# Side-chain edits to a nanobody against a TNase-like protein

The starting design was a 122-residue nanobody that had no reliably modelled position on its target, a TNase-like domain-containing protein from Actinomycetota. All structures and outcomes here come from computed predictions of the interface, not from measurements.

Target sequence: MARRLVGLLLLLASCSAHQVQLTVQAPATFSSEPGGYEDVTVIRVIDGDTVEVRIEAVTPGPGAGFGEVGEEHRVRLIGIDTPETVKPASPVECFGKEASAAAEALLGGQQVRLVKDVEEVDGFERLLRYVYIGDELANARLVANGYAHAYTYPPNVRHSQLFVQLEHDARVGNRGLWSADTCNGED

Starting nanobody: QVQLVETGGGLVQAGGSLRLSCAASGNTPIIYFMGWYRQAPGKQRELVAAIMILGEKYYADSVQGRFTISRDNAKNAVYLQMNSLTPEDTAVYFCNANFYPSGRGHEQYFYWGQGTQVTVSS

Modelled complex:
Amino acid sequence: MARRLVGLLLLLASCSAHQVQLTVQAPATFSSEPGGYEDVTVIRVIDGDTVEVRIEAVTPGPGAGFGEVGEEHRVRLIGIDTPETVKPASPVECFGKEASAAAEALLGGQQVRLVKDVEEVDGFERLLRYVYIGDELANARLVANGYAHAYTYPPNVRHSQLFVQLEHDARVGNRGLWSADTCNGED
Amino acid sequence: QVQLVETGGGLVQAGGSLRLSCAASGNTPIIYFMGWYRQAPGKQRELVAAIMILGEKYYADSVQGRFTISRDNAKNAVYLQMNSLTPEDTAVYFCNANFYPSGRGHEQYFYWGQGTQVTVSS
């Protein structure tokens, strides 16, 4: 009978991993958009402010871009900036994996609507969009729960005042990256 | 507290010109961009022109070639030269500034002026 060596029991210190907290709702602003949008399926969440989608339908109007049904695109969420996790030559930032997990929980595999602002694409060929789950602005929800900074860059500024207010509220509420238990606002 | 003060609005005939000025006062952090929005009756407020801290400019398609934005960083001031005005340019024009946070203790702020009326008669 071969005796199995009973190795030293390694106590895995289970530090509480951050659990995604998306309990703060964003305003439902879809009805205030100028008309036109793209219905998409989120194929993959790349990081907290970038997803890959497939276009399923296009309703014409100022909020619809030039993408066609069946095309797959990377989408950059307008007006927000999450801590980096996957950017080449950049270190992983505090709360970057948590922001990616929040975006995955919110958007992964979902049917959503895309609404453009002024510009179709950024310099990396990503669609620039607001992302709606029903009437709720997902961009705003990530900010409100402390997974993203507000990031204002003209001309795509239709919701920037909302995002700045929501970041303020998240800071005051010590949510997500603003908590002393996580990053204390240091990313 | 930051305050934005607009001047230069008024009544002008179609084809005329106006120059809007806006200055930020108070203890201002680094200003990321300054700009002008407008709101016509029954319409949403729209971005007309913006100028970034490093001088990059944006213009709405409806004003491209007619309006020129500039800034004086030493005065924290922004100017909008509006030429070849049409009745469709009639609106309340709002100065806007977004202050970029310097360090972790500062958050971004959106500040608005009170607005100045521009009326273009046909």

Residues are numbered sequentially along each chain, not by an antibody scheme. Each round edited the best binder so far, called the reference, and was compared with it.

## Round 1

F110->M changed a CDR3 residue with no assignable contacts, since the starting pose was uncertain. The edit was predicted to strengthen binding greatly, and the variant became the reference. M110 packed against target helix residues S160 and Q161. A flexible, unbranched side chain probably fitted this surface better than a rigid ring.

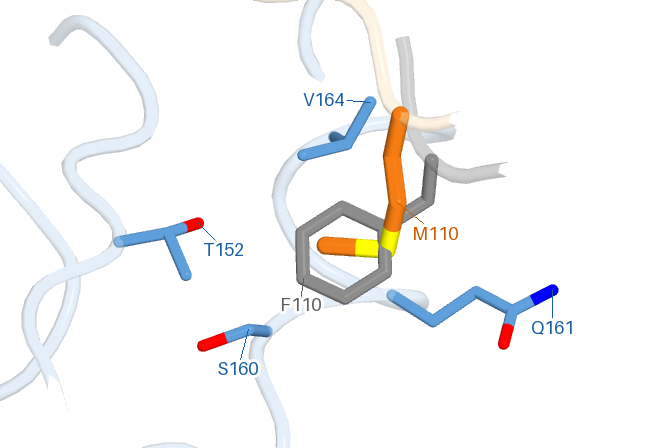
F110->M beside target T152, S160, Q161 and V164, with the old side chain gray, the new one orange and the target blue. The close-ups each come from a single predicted structure, whose polar contacts are dashed; some don't hold up in repeat predictions, and the text doesn't count them.

## Round 2

Y32->R + E107->Q replaced a CDR1 tyrosine that grazed target T152 and a CDR3 glutamate that hydrogen-bonded to target H168 and formed a salt bridge with R171. Predicted affinity sank far below the reference.

The pose shifted: R32 packed on target Y151 and Y153, while Q107 only brushed H149 and W178. Binder H106 gained hydrogen bonds to target D81 and E93, but CDR2 lost contacts with Y153. Neutralizing the acid may have loosened the original pose, although the edits were not separated.

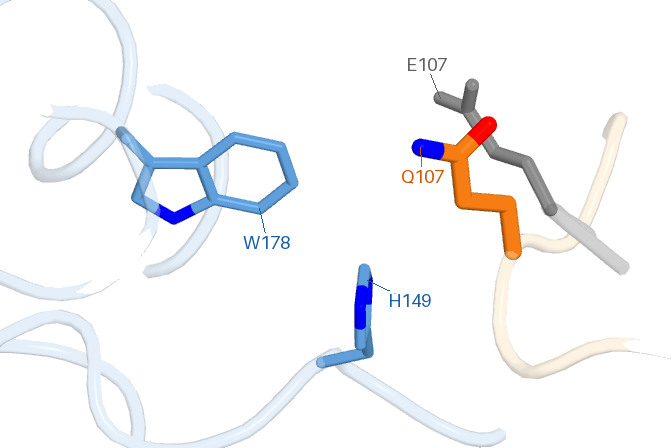
E107->Q near target H149 and W178, with the old binder laid onto the new pose.

## Round 3

F33->Y + M52->I + Y58->K + G105->S spanned all three CDRs. Binder F33, M52 and Y58 had together packed along the target loop from T152 to P155, and the G105 backbone had hydrogen-bonded to target R171. Predicted binding moved sharply downward. No dependable pose remained, so disrupted loop packing was a plausible cause, but no single edit could be blamed.

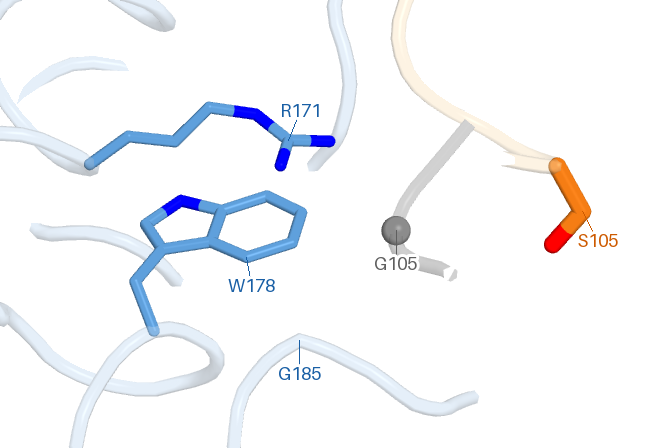
G105->S near target R171, W178 and G185, with the variant laid onto the earlier pose.

## Round 4

F33->K replaced the CDR1 ring that lay against target T152 and P154. Owing to this edit, the modelled complex weakened greatly. The binder could no longer be placed with confidence. Lysine probably lacked the broad nonpolar face needed against proline, and its charge would be costly to bury.

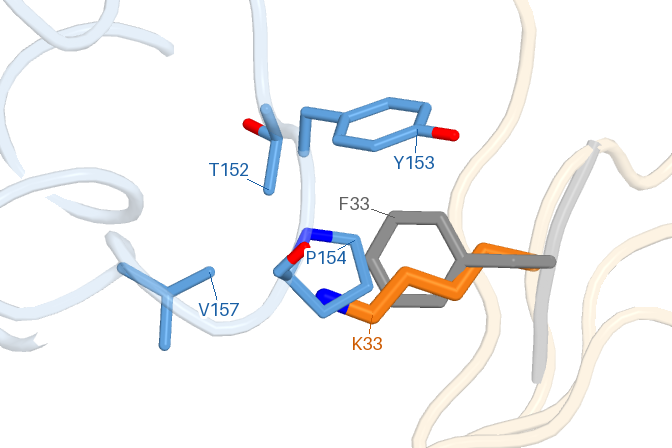
F33->K among target T152, Y153, P154 and V157, with the variant laid onto the earlier pose.

## Round 5

G105->T + E107->S altered two CDR3 residues that bonded to target R171, the first through its backbone and the second through its charge. With both introduced, the nanobody was predicted to be a weaker binder.

T105 merely grazed target D187, S107 grazed E167 and W178, and binder Q108 stopped packing on target V164. The likely cost was giving up the bonds to R171 and H168 with nothing comparable in return.

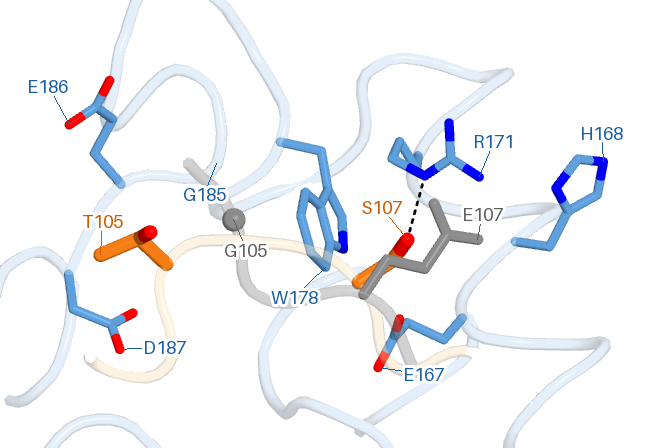
G105->T + E107->S near target E167, H168, R171, W178 and D187.

## Round 6

E107->R reversed the charge of the residue paired with target R171 and H168. It was predicted to weaken binding severely. R107 packed on target W178 but sat close to the equally positive R171, and binder G105 lost its backbone bond to that arginine. An attraction had apparently become a repulsion.

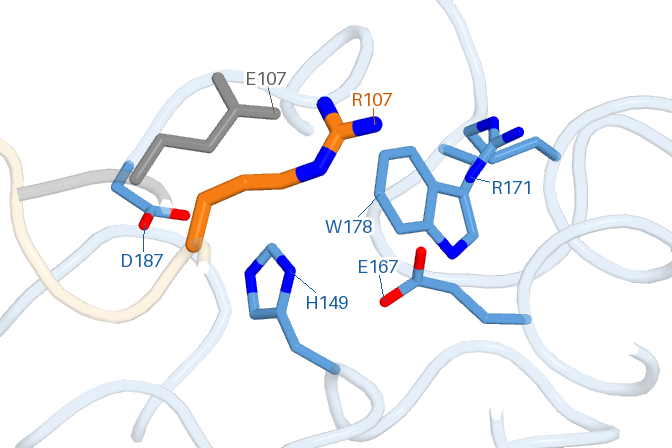
E107->R near target E167, R171 and W178, with the old binder laid onto the new pose.

## Round 7

Y32->M + M110->K replaced the tyrosine skimming target T152 and the methionine resting on S160 and Q161. The variant's expected affinity fell well beneath the reference. Its position on the target became uncertain. Lysine may have put a charge where uncharged packing was preferred, though the loss of Y32 could also have contributed.

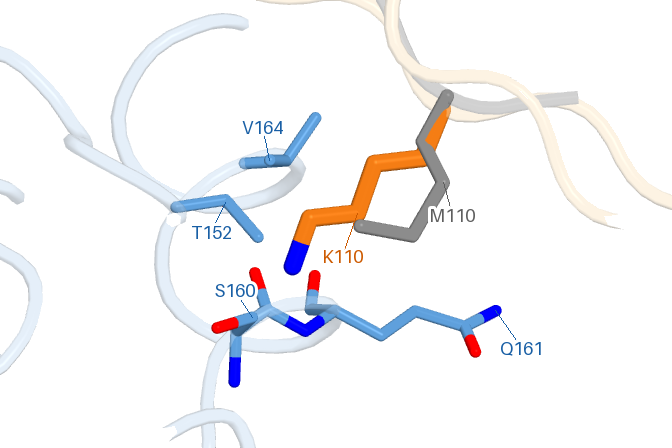
M110->K beside target S160, Q161 and V164, with the variant laid onto the earlier pose.

## Round 8

Y32->R + Y58->F changed the light contact with target T152 and removed the hydroxyl from a CDR2 ring packed on P155. The direction of predicted binding was steeply downward.

R32 hydrogen-bonded to the target T152 backbone, F58 packed on P154 and P155, and binder Y109 gained a hydrogen bond to target E167. However, binder E56, E107 and Q108 lost hydrogen bonds to target Y153, H168 and the T152 backbone, respectively. R32 may have displaced Q108, but the contacts did not fully explain so large a drop.

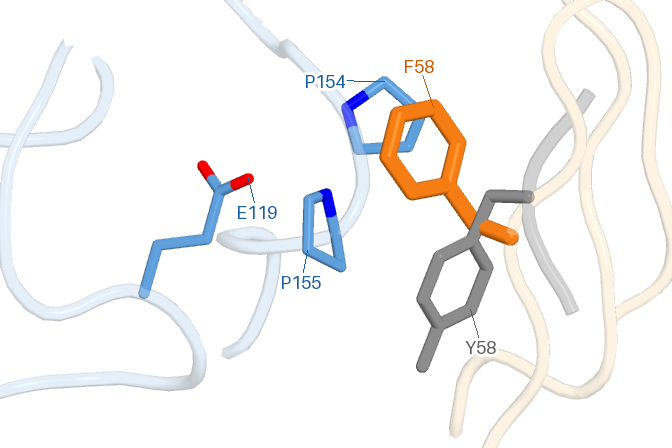
Y58->F with target E119, P154 and P155.

## Round 9

F33->N + Y58->R + R104->K + G105->K replaced two rings packed on target T152, P154 and P155, an arginine grazing E186, and the glycine bonded to R171. Owing to this set, the complex was predicted to weaken drastically. No credible pose emerged. Polar replacements for the rings probably suited the prolines poorly, consistent with round 4, although the CDR3 edits may have added to the loss.

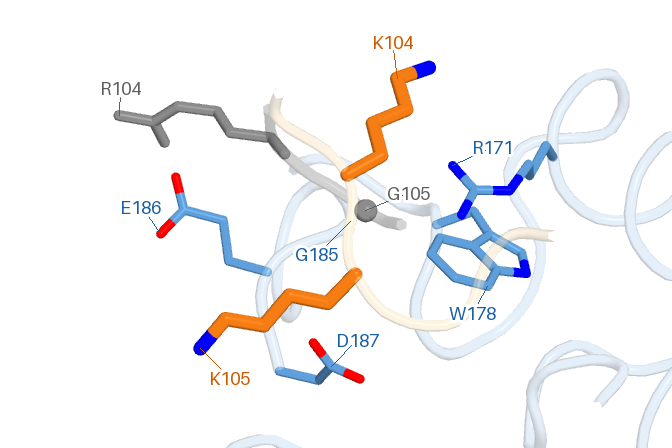
G105->K + R104->K near target R171, W178, E186 and D187, with the variant laid onto the earlier pose.

## Round 10

M52->R + Y58->I + R104->W + E107->P changed the CDR2 packing on target Y153, P154 and P155, the slight contact with E186, and the acid paired with R171. Once these were introduced, the nanobody became a far weaker binder in the model. It had no settled placement. Disturbing the loop packing while also constraining CDR3 with proline could explain this, but the individual effects were unresolved.

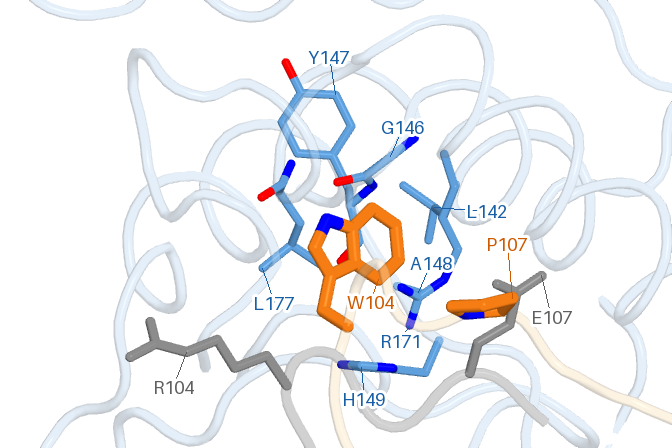
R104->W + E107->P near target Y147, H149, R171 and L177, with the variant laid onto the earlier pose.

## Round 11

H106->R + E107->G replaced a histidine that lightly touched target R171 and the glutamate bonded to R171 and H168. The pair was predicted to strengthen binding and was carried into the new reference.

R106 formed a salt bridge with target E186, while G107 brushed E167, R171 and W178. Binder G105 lost its bond to target R171, but binder Y109 now hydrogen-bonded to and packed on it, and the binder Q108 backbone bonded to target E167. The acid at 107 was therefore replaceable. Glycine may have let CDR3 rearrange around a new charge pair, though neither edit was tested alone.

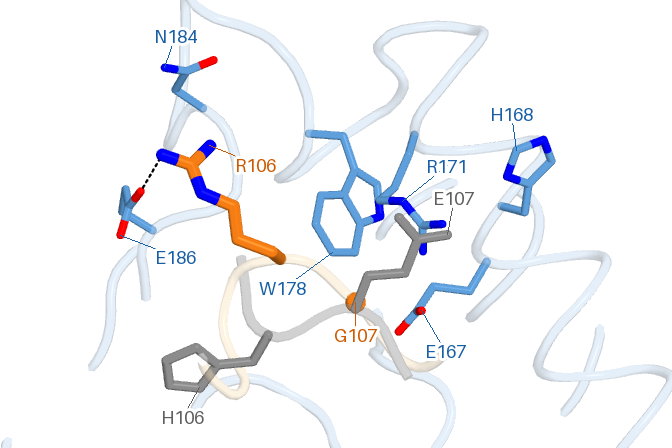
H106->R + E107->G near target E167, H168, R171 and E186.

## Round 12

Y32->R + Y109->K replaced one tyrosine skimming target Y151 to Y153 and another engaged with R171. Computed affinity dropped far below the reference. No trustworthy pose was found. Lysine would probably have been repelled by target R171, but R32 was also suspect, having appeared in two earlier large losses.

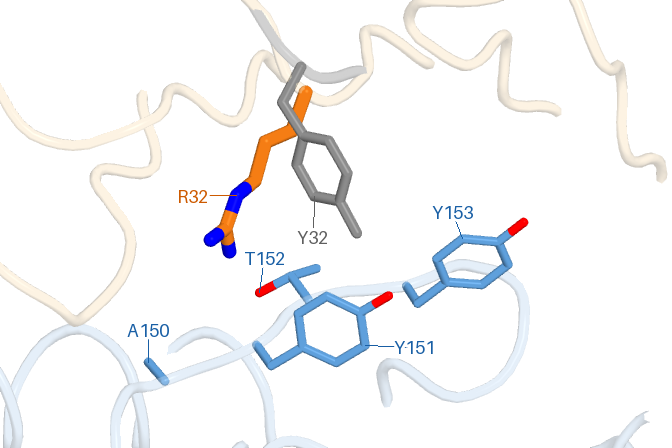
Y32->R near target Y151, T152 and Y153, with the variant laid onto the earlier pose.

## Round 13

Y58->R + N98->S + R106->E + M110->F altered packing on target P155, a faint contact with T152, the salt bridge to E186, and packing on S160, Q161 and V164. Predicted binding went strongly downward. The pose was again uncertain. An acid facing target E186 and the reversal of round 1 were both plausible causes, and their shares could not be separated.

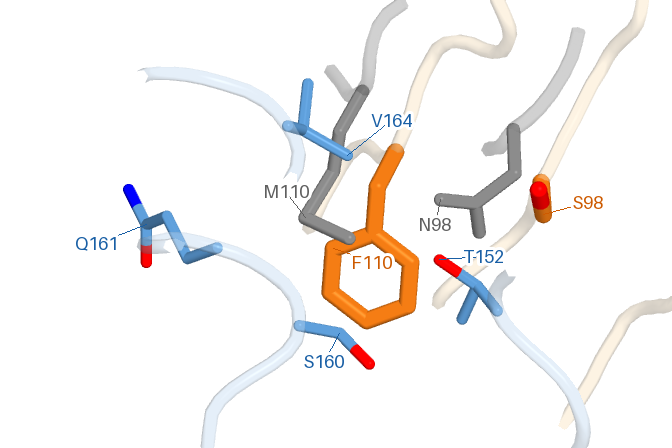
M110->F + N98->S with target T152, S160, Q161 and V164.

## Round 14

G105->T + G107->D added side chains to two CDR3 glycines, the first grazing target W178 and G185, the second E167, R171 and W178. Owing to the pair, the predicted complex weakened greatly. The binder lost its defined position. The rearranged loop may have needed glycine's flexibility or small size, and restoring an acid near target R171 did not compensate.

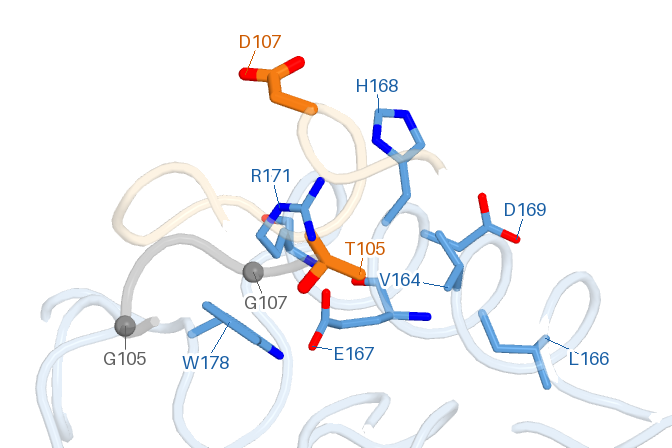
G105->T + G107->D near target E167, H168, R171 and W178, with the variant laid onto the earlier pose.

## Round 15

Y100->I replaced a CDR3 ring that just reached target Y151. With it, the nanobody was predicted to bind about as tightly as before, and the reference was retained. I100 made no persistent target contact. Binder Q108 and M110 gained packing on target T152, while binder W112 lost packing on target Q161. Position 100 appeared peripheral.

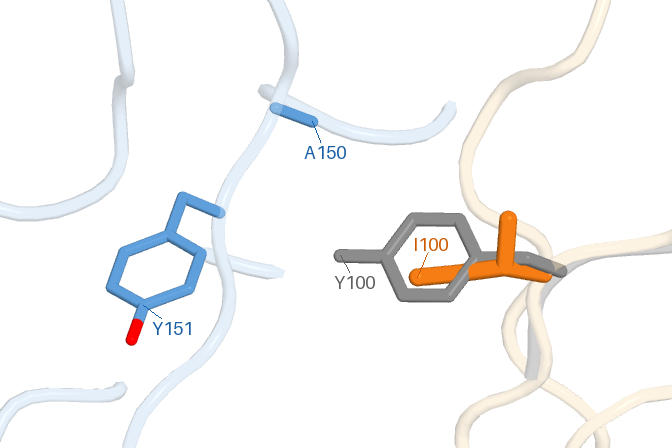
Y100->I beside target A150 and Y151.

## Round 16

N98->T + R106->L changed a residue grazing target T152 and the arginine paired with E186. The edits were predicted to weaken binding substantially. T98 still only grazed target T152, L106 just reached W178, and binder Y109 stopped packing on target R171. Loss of the salt bridge was the likelier cause, since the contact at 98 hardly changed.

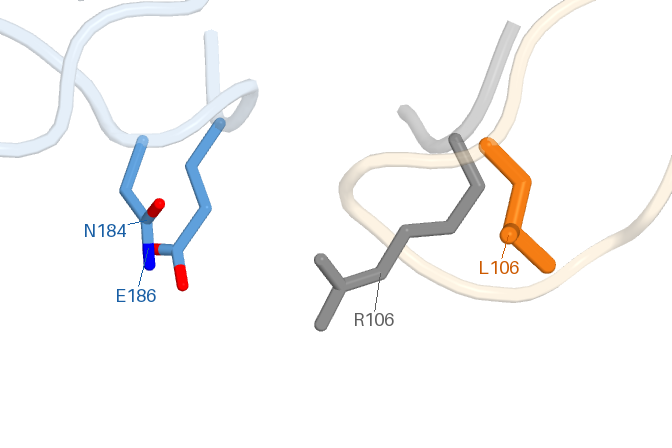
R106->L near target N184 and E186.

## Round 17

E56->K + N98->I + P101->L + Y109->E replaced a CDR2 glutamate hydrogen-bonded to target Y153, the asparagine grazing T152, a proline with no lasting contact, and the tyrosine on R171. Predicted affinity rose above the reference, and all four edits were kept.

E109 formed a salt bridge with target R171 and a hydrogen bond to H168, the partners once held by binder E107. I98 packed on target T152, K56 packed on Y153, and L101 brushed R171. Binder R106 gained a salt bridge to target D187, and binder Q108 traded its hydrogen bonds with target T152 for one to the A150 backbone. Charge pairing and closer packing probably helped, but no edit was isolated.

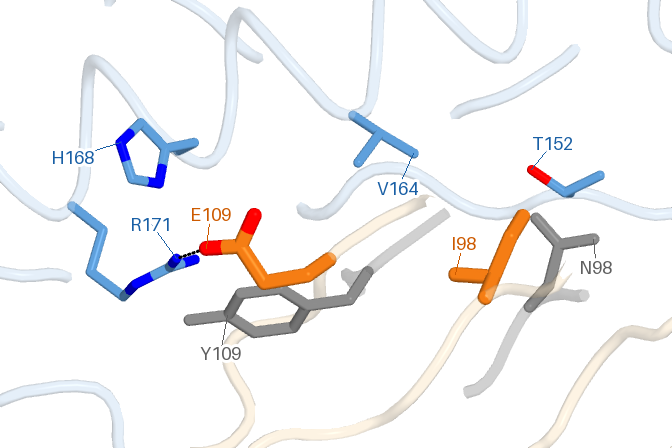
Y109->E + N98->I with target T152, V164, H168 and R171.

## The final design

The round 17 variant was the best overall, with a confidently modelled interface and far stronger predicted binding than the start. It carried E56->K + N98->I + P101->L + H106->R + E107->G + Y109->E + F110->M.

Final nanobody: QVQLVETGGGLVQAGGSLRLSCAASGNTPIIYFMGWYRQAPGKQRELVAAIMILGKKYYADSVQGRFTISRDNAKNAVYLQMNSLTPEDTAVYFCNAIFYLSGRGRGQEMYWGQGTQVTVSS

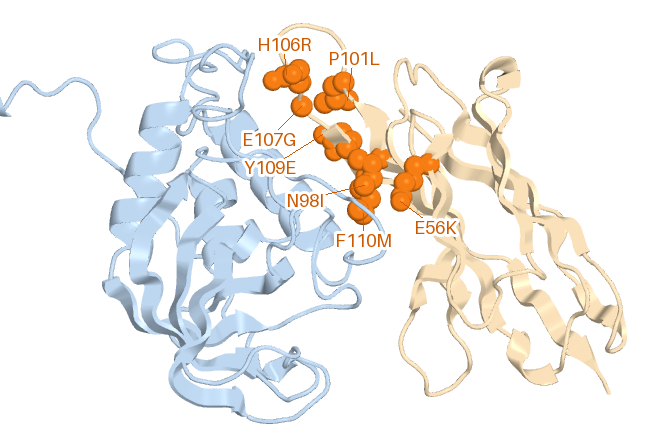
The whole final complex, with the target pale blue, the binder pale orange and side chains differing from the start as orange spheres.

## What the target wants from a binder

The predictions favored aromatic and nonpolar packing along the target loop from T152 to V157. Binder Y32, F33, A50, M52, Y58 and I98 supplied it, helped by K56 on target Y153 and framework Y37 and L47 on target V157. On the target helix, they favored flexible, uncharged M110 against S160, Q161 and V164, with binder W112 bonding to target Q161 and binder Q108 to target E167 and the A150 backbone.

They also favored complementary charges: an acid facing target H168 and R171, finally at binder 109, and arginine at binder 106 facing the acidic target tail, E186 and D187. The best design kept glycine at binder 105 and 107, while position 100 tolerated isoleucine.

The clearest things to avoid, each tested alone, were lysine at binder 33, phenylalanine at 110, and arginine at 107 beside target R171. Replacing binder Y32, M52, Y58, G105 or R106 also always accompanied weaker predicted binding, but only in combination with other edits, so those preferences were less certain.